A phenylalanine sat on a helix of our target, one turn along from a tyrosine, and together they gave the site an aromatic patch. The target was an IS3 family transposase from Bacilli, possibly just one domain of it.

The target sequence: YKTFANVINRNWQTDTPLTKLTTDITYLPYGSHMLYLSTIMDTFNSEIIAYQLSDHPDTRLAVDTLNQLPTLPDNVTLHSDQGSTYTSLEFFDLARQKGITRSMSRKGTPADNAPIESFHSSLKSETFYHQIEPKGSRSIVIETVQNYIQFWNNTRIFTKLGNQSPVQYRES

The starting design, an 80-residue minibinder: DEFRVEVKMSFSEEENPLLKLTFYKDGKFFFGVAELLEDKSIEYGIPFASKIVSKEELEKVLEKQKEVAKEVFEEWLKSQ

Folding the sequences together gives this model.
């Protein structure tokens, strides 16, 4: 297993896209089943730039999400927690191949990864997951997540972005 | 009751018809989803809105979602 220092150390501010990224996996229950959502956020504008849904919270999920990223510029830092998917050799090798500098939260310290934790919390609270789970409808969960990410990136307004959406801010 | 509605159909992994619905009213967007199951019943997601909305307003969107989904799925079934 490979772990890394907390290089980000809660210093998320950047003036340039694709320099400070964060990733995490959250769970989405539906009936007696579970889906897992892996996301990558660019902390430049809080944009979700990759995501993947799976029935399994495994290294494949994290690897498939990372493989959605475009060719990255030099000096990109990717932050995660110390979950087994992110400490795996396969994830280490892929990040290294992409030229990524790794950063990790301290053990049991979710506040070290607050931006992506905040996104997942917003997704759950603004959709039906805080009150009512979908009954056994995997497709409803998938479409809801897709719709929410499109809304987050293109429509949701953030005061910190000058009352613009993540995409509007990036393109301004 | 005066929502403008956009509907896109896709299919689930089980090949059930699946609707992505977008409702527009008074500068607000609501995102909904519906799936036609094998037994011909319809499952609905609870819509989420672009802004904080009242319970009454959400209930109106839920009713509109049911109305639109039923019409679209009935037309789909006729075409099969």
């Amino acid at each position: 297993y490979k772990t890394f220092a907390n290089v980000i150390n809660r210093n998320w501010q950047t003036d340039t896209p694709l320099t400070k990224l964060t990733t995490d996996i959250t769970y989405l229950p539906y009936g007696s089943h579970m889906l897992y959502l892996s996301t990558i956020m660019d902390t430049f504008n809080s944009e979700i730039i990759a995501y993947q849904l799976s029935d399994h919270p495994d290294t494949r999920l994290a690897v498939d999400t990372l493989n959605q990223l475009p060719t990255l510029p030099d000096n990109v830092t990717l932050h995660s927690d110390q979950g087994s998917t992110y400490t795996s050799l396969e994830f280490f090798d892929l990040a290294r191949q992409k030229g990524i500098t790794r950063s990790m939260s301290r053990k049991g310290t979710p506040a070290d990864n607050a931006p992506i934790e905040s996104f997942h919390s917003s997704l759950k609270s603004e959709t039906f997951y805080h009150q009512i789970e979908p009954k056994g409808s995997r497709s409803i969960v998938i479409e809801t997540v897709q719709n929410y990410i499109q809304f987050w990136n293109n429509t949701r307004i953030f005061t910190k972005l000058g009352n613009q959406s993540p995409v509007q801010y990036r393109e301004s | 009751d005066e929502f403008r509605v956009e509907v896109k159909m896709s299919f689930s992994e089980e090949e059930n018809p699946l609707l992505k619905l977008t409702f527009y009213k008074d500068g607000k967007f609501f995102f909904g989803v519906a799936e036609l199951l094998e037994d011909k019943s319809i499952e609905y997601g609870i819509p989420f809105a672009s802004k904080i909305v009242s319970k009454e307003e959400l209930e109106k969107v839920l009713e509109k979602q049911k109305e639109v989904a039923k019409e679209v799925f009935e037309e789909w079934l006729k075409s099969q």

Every structure and binding effect here came from computation, not from measurement. In the starting model, the binder laid its strands and loops against a largely helical surface. A script then chose edits, making each step on the running best.

## Step 1: S12E

S12E was compared with the starting design, and its predicted binding was worse. The binder's Ser12, on the first strand, had only grazed the target's Ser139. A longer, charged side chain may have fitted poorly there, but the variant could not be placed reliably.

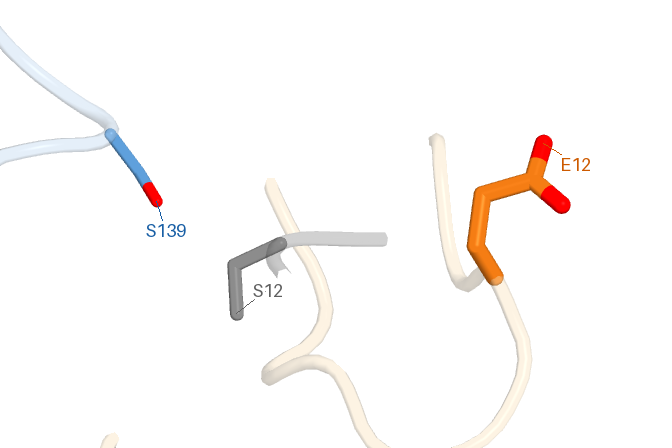
S12E is laid onto the earlier pose near target Ser139, with the old side chain gray, the new one orange and the target blue. Throughout, dashed lines are the polar contacts of just the one model drawn; the text follows the consensus of the predictions, so the two can differ.

## Step 2: Y44A

Our model estimated that Y44A left binding about the same, so it was not kept. The binder's Tyr44, on the fourth strand, had brushed the target's Ile140, while alanine made no steady contact. Elsewhere, binder Glu14 gained a hydrogen bond to target Ser139 and binder Leu58 met target His130, but binder Lys20 left target Asn147. Either the ring contributed little or these changes compensated.

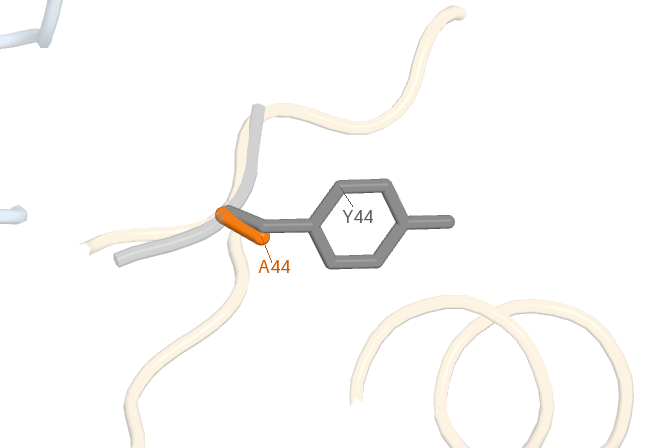
Y44A is shown with no target residue close enough to draw.

## Step 3: V33S

Next came V33S, a predicted regression from the running best. The binder's Val33, on the third strand, had rested against the target's Ile140 and Glu143. Serine gave no dependable pose, probably because a small polar group could not replace that nonpolar packing.

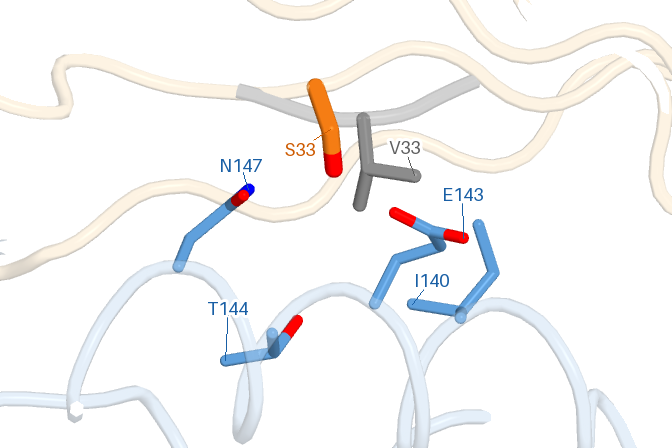
V33S is laid onto the earlier pose beside target Ile140, Glu143, Thr144 and Asn147.

## Step 4: E13I+E43Q

Binding was computed for E13I+E43Q, which hurt it badly. The binder's loop residue Glu13 had formed a salt bridge with the target's Arg138, and its fourth-strand Glu43 had skimmed target Lys135 and Ile140. Removing two negative charges near positive ones was a plausible cause, but the pose was uncertain and neither edit was tested alone.

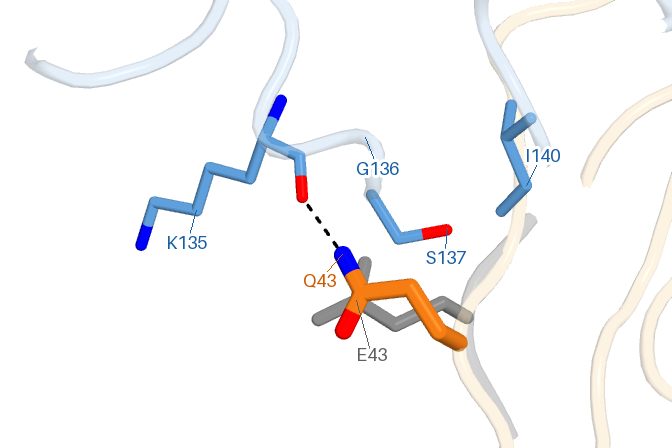
E43Q appears with target Lys135, Gly136, Ser137 and Ile140.

## Step 5: M9S

The complex bearing M9S was predicted to be looser than the running best. The binder's Met9, on the first strand, had no steady target contact, and the variant had no reliable pose. The contacts did not explain this loss.

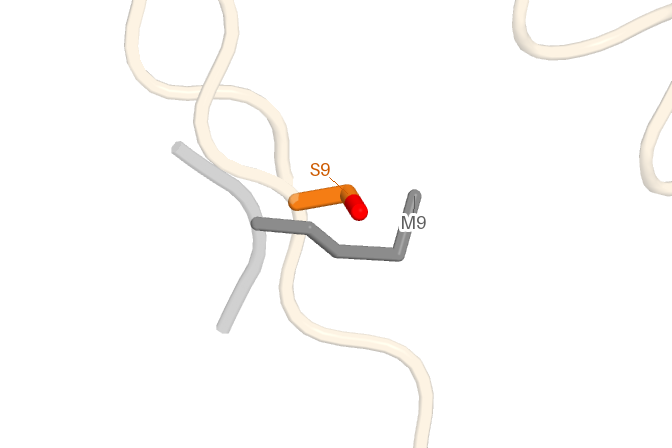
M9S is shown without target residues, none being near enough.

## Step 6: L18F

Set against the running best, L18F was judged worse in modelled binding. The binder's Leu18, on the second strand, had nestled against the target's Ser139 and Glu143. Phenylalanine kept the position hydrophobic yet left the pose unsettled, suggesting that the larger, flat ring was a poorer fit.

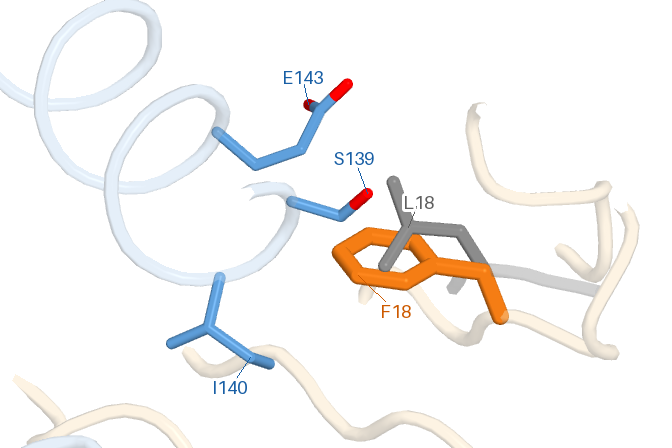
L18F appears beside target Ser139, Ile140 and Glu143.

## Step 7: E43R+F48E

Our model estimated that E43R+F48E greatly diminished binding. The binder's Phe48 had reached from a loop to pack among the target's Thr127, Asn147, Tyr148 and Phe151. Glutamate would bring a charge into that aromatic patch, while the binder's new Arg43 might repel target Lys135. No trustworthy pose emerged, and either edit could have contributed.

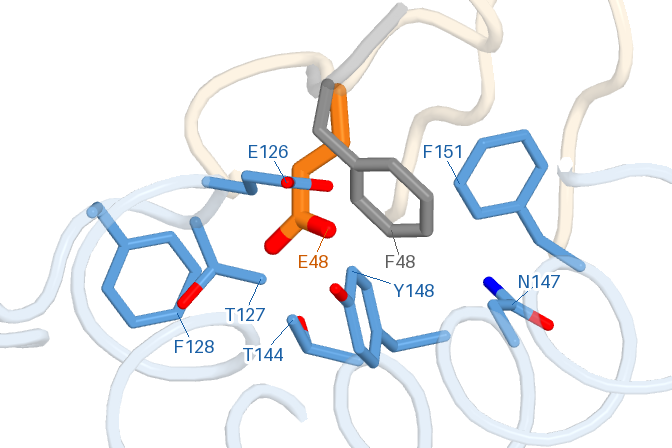
F48E is laid onto the earlier pose among target residues including Thr127, Asn147, Tyr148 and Phe151.

## Step 8: E13Q+E35F

For E13Q+E35F, the prediction was a regression from the running best. The binder's Glu35, on the third strand, had hydrogen-bonded to target Ser137 and leaned on Ile140. A phenylalanine side chain could not make that bond, and binder Gln13 lacked the charge to pair with target Arg138. With the pose in doubt, both remained possible causes.

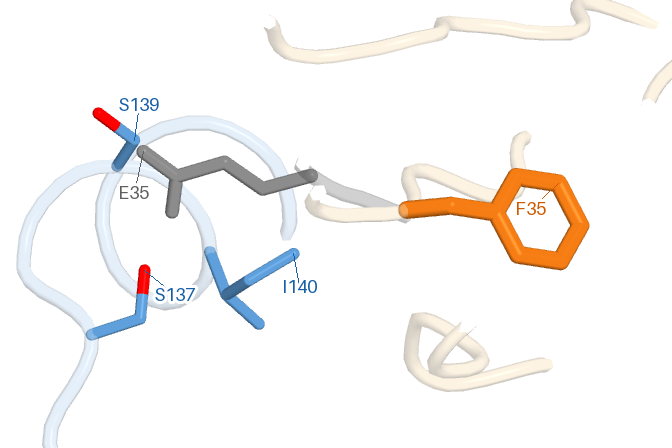
E35F appears with target Ser137, Ser139 and Ile140.

## Step 9: K20F+F48S

Binding was evaluated for K20F+F48S, which was predicted to hurt it severely. The binder's Lys20, on the second strand, had lain against target Asn147, and the variant could not be positioned confidently. Replacing binder Phe48 had now accompanied two large losses, suggesting that its ring mattered, although another edit came along each time.

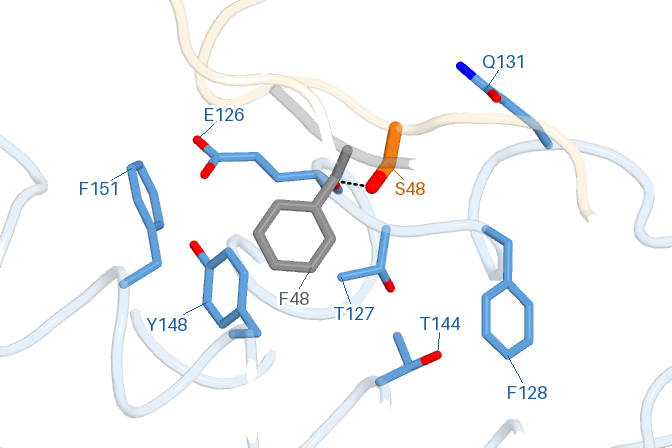
F48S appears among target residues including Thr127, Tyr148 and Phe151.

## Step 10: E35T

With E35T, the complex was expected to be looser than with the running best. Threonine, short and branched, may have failed to reach target Ser137 as binder Glu35 had, or sat awkwardly beside target Ile140. There was no firm pose to tell us.

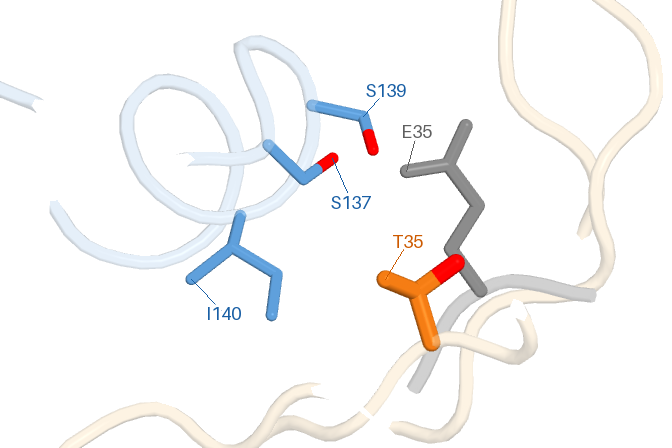
E35T appears beside target Ser137, Ser139 and Ile140.

## Step 11: E35A

E35A was weighed against the running best, and its predicted binding was about equivalent. Binder Ala35 lost the bond to target Ser137 and only grazed Ile140, but the pose shifted. Binder Glu15 now hydrogen-bonded to target Ser137 and Ser139, and binder Leu18 met Ile140. Meanwhile the binder's Glu13, Lys20 and Phe29 lost their respective contacts with target Arg138, Asn147 and Thr155.

So the glutamate was replaceable, perhaps because alanine allowed a rearrangement that threonine did not. The starting design remained the running best.

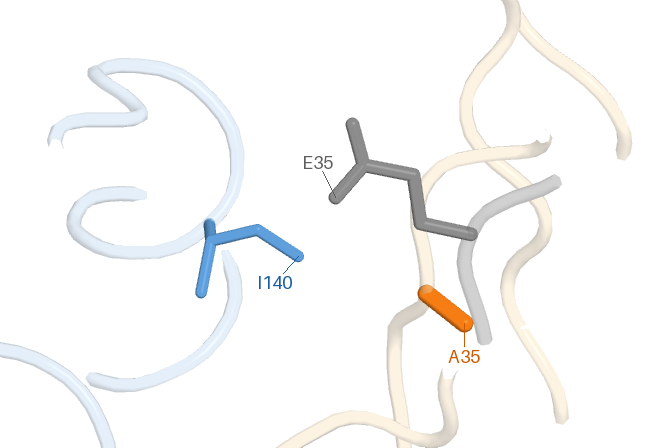
E35A appears near target Ile140, with the old binder laid onto the new pose.

## Step 12: K20E+I46V

Our model estimated that K20E+I46V sharply diminished binding. The binder's Ile46, in a loop, had packed against target Ile132, and valine offered less reach. Glutamate in place of binder Lys20, beside target Asn147, might have repelled the target's nearby Glu143. The pose was unresolved, and the two effects could not be separated.

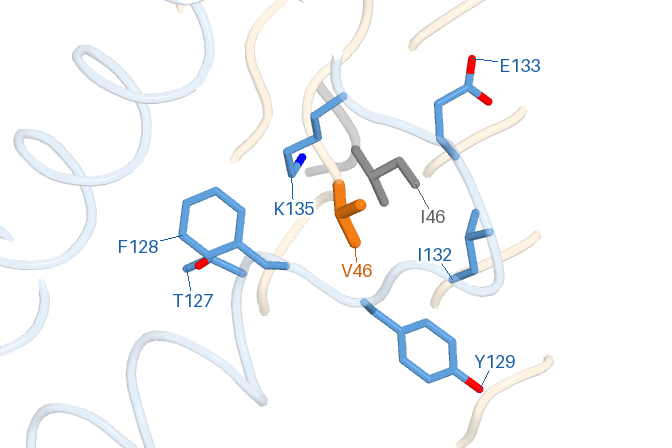
I46V appears with target residues including Phe128, Tyr129 and Ile132.

## Step 13: A34S+S50D

Then came A34S+S50D, a large predicted regression. The binder's third-strand Ala34 had lightly touched target Ile140, as its loop residue Ser50 had target Phe151. Both edits added polarity near hydrophobic residues, but no secure pose resulted, and such faint contacts hardly explained so large a loss.

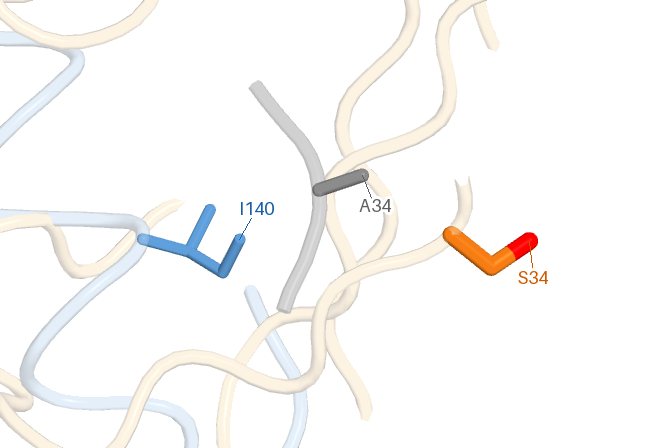
A34S is laid onto the earlier pose near target Ile140.

## Step 14: E13D+K20N

Binding was computed for E13D+K20N, which helped it, and both edits entered the running best. Where binder Lys20 had simply rested on target Asn147, Asn20 hydrogen-bonded to both Glu143 and Asn147. An amide can donate and accept hydrogen bonds, which suited these neighbours one helical turn apart. Binder Asp13 lost the salt bridge to target Arg138 and held no steady contact in this model. The new bonds were a plausible explanation, but the gain belonged to the pair.

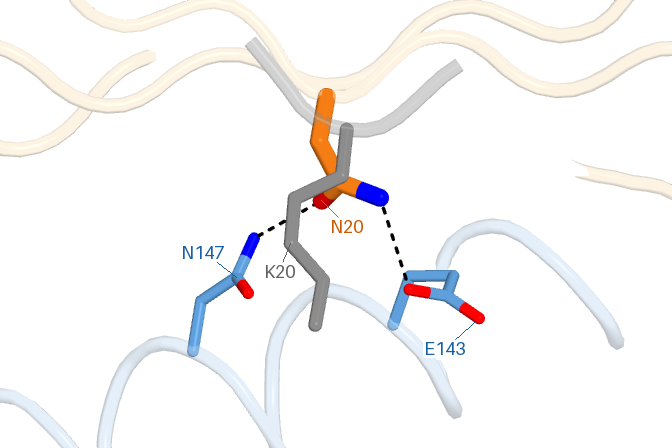
K20N appears with target Glu143 and Asn147.

## Step 15: E59D

The complex bearing E59D was predicted to be tighter than the running best, and the edit was carried forward. Position 59 lay on the binder's first helix, where neither glutamate nor the shorter aspartate steadily touched the target. The contacts offered no explanation.

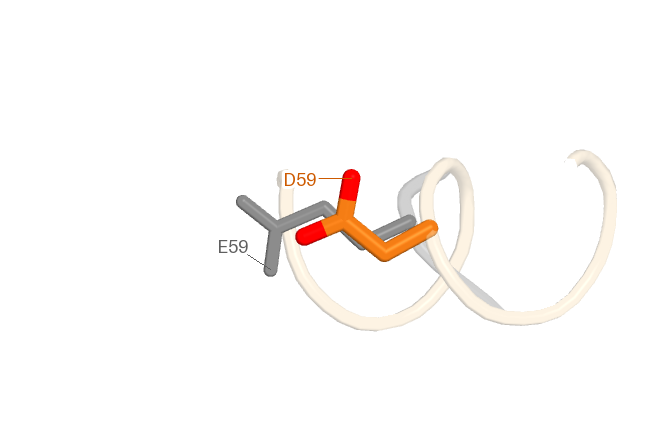
E59D is shown with no target residue within drawing range.

## Step 16: F31V

F31V was compared with the running best, and its modelled binding was better, so it was kept. On the binder's third strand, Phe31 had packed against target Phe151, whereas Val31 met target Asn147. Binder Asn20 also gained packing against target Glu143. The smaller residue, well suited to a strand, may have let the sheet settle more snugly on the helix.

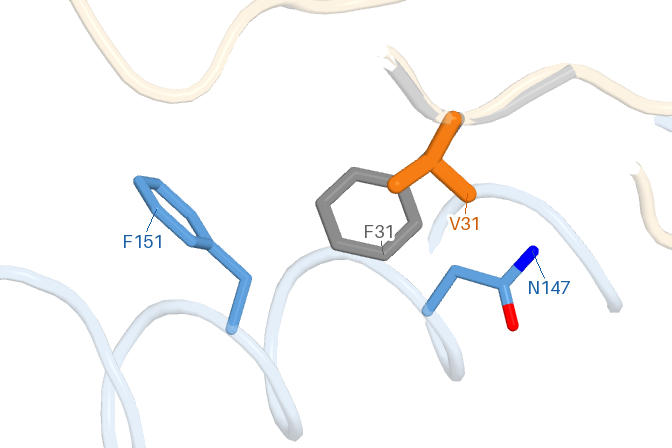
F31V appears beside target Asn147 and Phe151.

## What the target wanted

The overall best carried E13D+K20N+F31V+E59D. Its predicted binding was far better than the starting design's, and its interface was modelled with confidence.

The final sequence: DEFRVEVKMSFSDEENPLLNLTFYKDGKFFVGVAELLEDKSIEYGIPFASKIVSKEELDKVLEKQKEVAKEVFEEWLKSQ

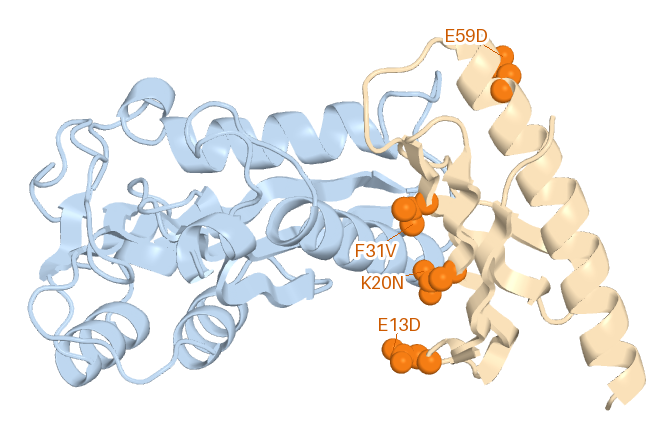
The whole final complex shows the target in pale blue, the binder in pale orange and the side chains changed from the start as orange spheres.

So what should we take away? The predictions favored keeping an aromatic ring at binder position 48, against the target's Thr127, Asn147, Tyr148 and Phe151, with binder Phe29 alongside on target Phe151 and Thr155. Across the target's Ile140, Glu143 and Asn147, they favored the binder's aliphatic Leu18, Val31 and Val33, together with a short hydrogen-bonding amide at position 20.

At the polar edge, the favored design used acidic side chains. Binder Asp13 did form the salt bridge to target Arg138 in the final model, binder Glu14 bonded to target Ser139, and binder Glu35 to target Ser137, though alanine was tolerated at 35.

On the binder, the predictions disfavored phenylalanine at 18 or 31, serine at 9 or 33, glutamate at 12 and threonine at 35. On the weaker evidence of paired edits, they also argued against giving up the negative charge at 13 or the ring at 48.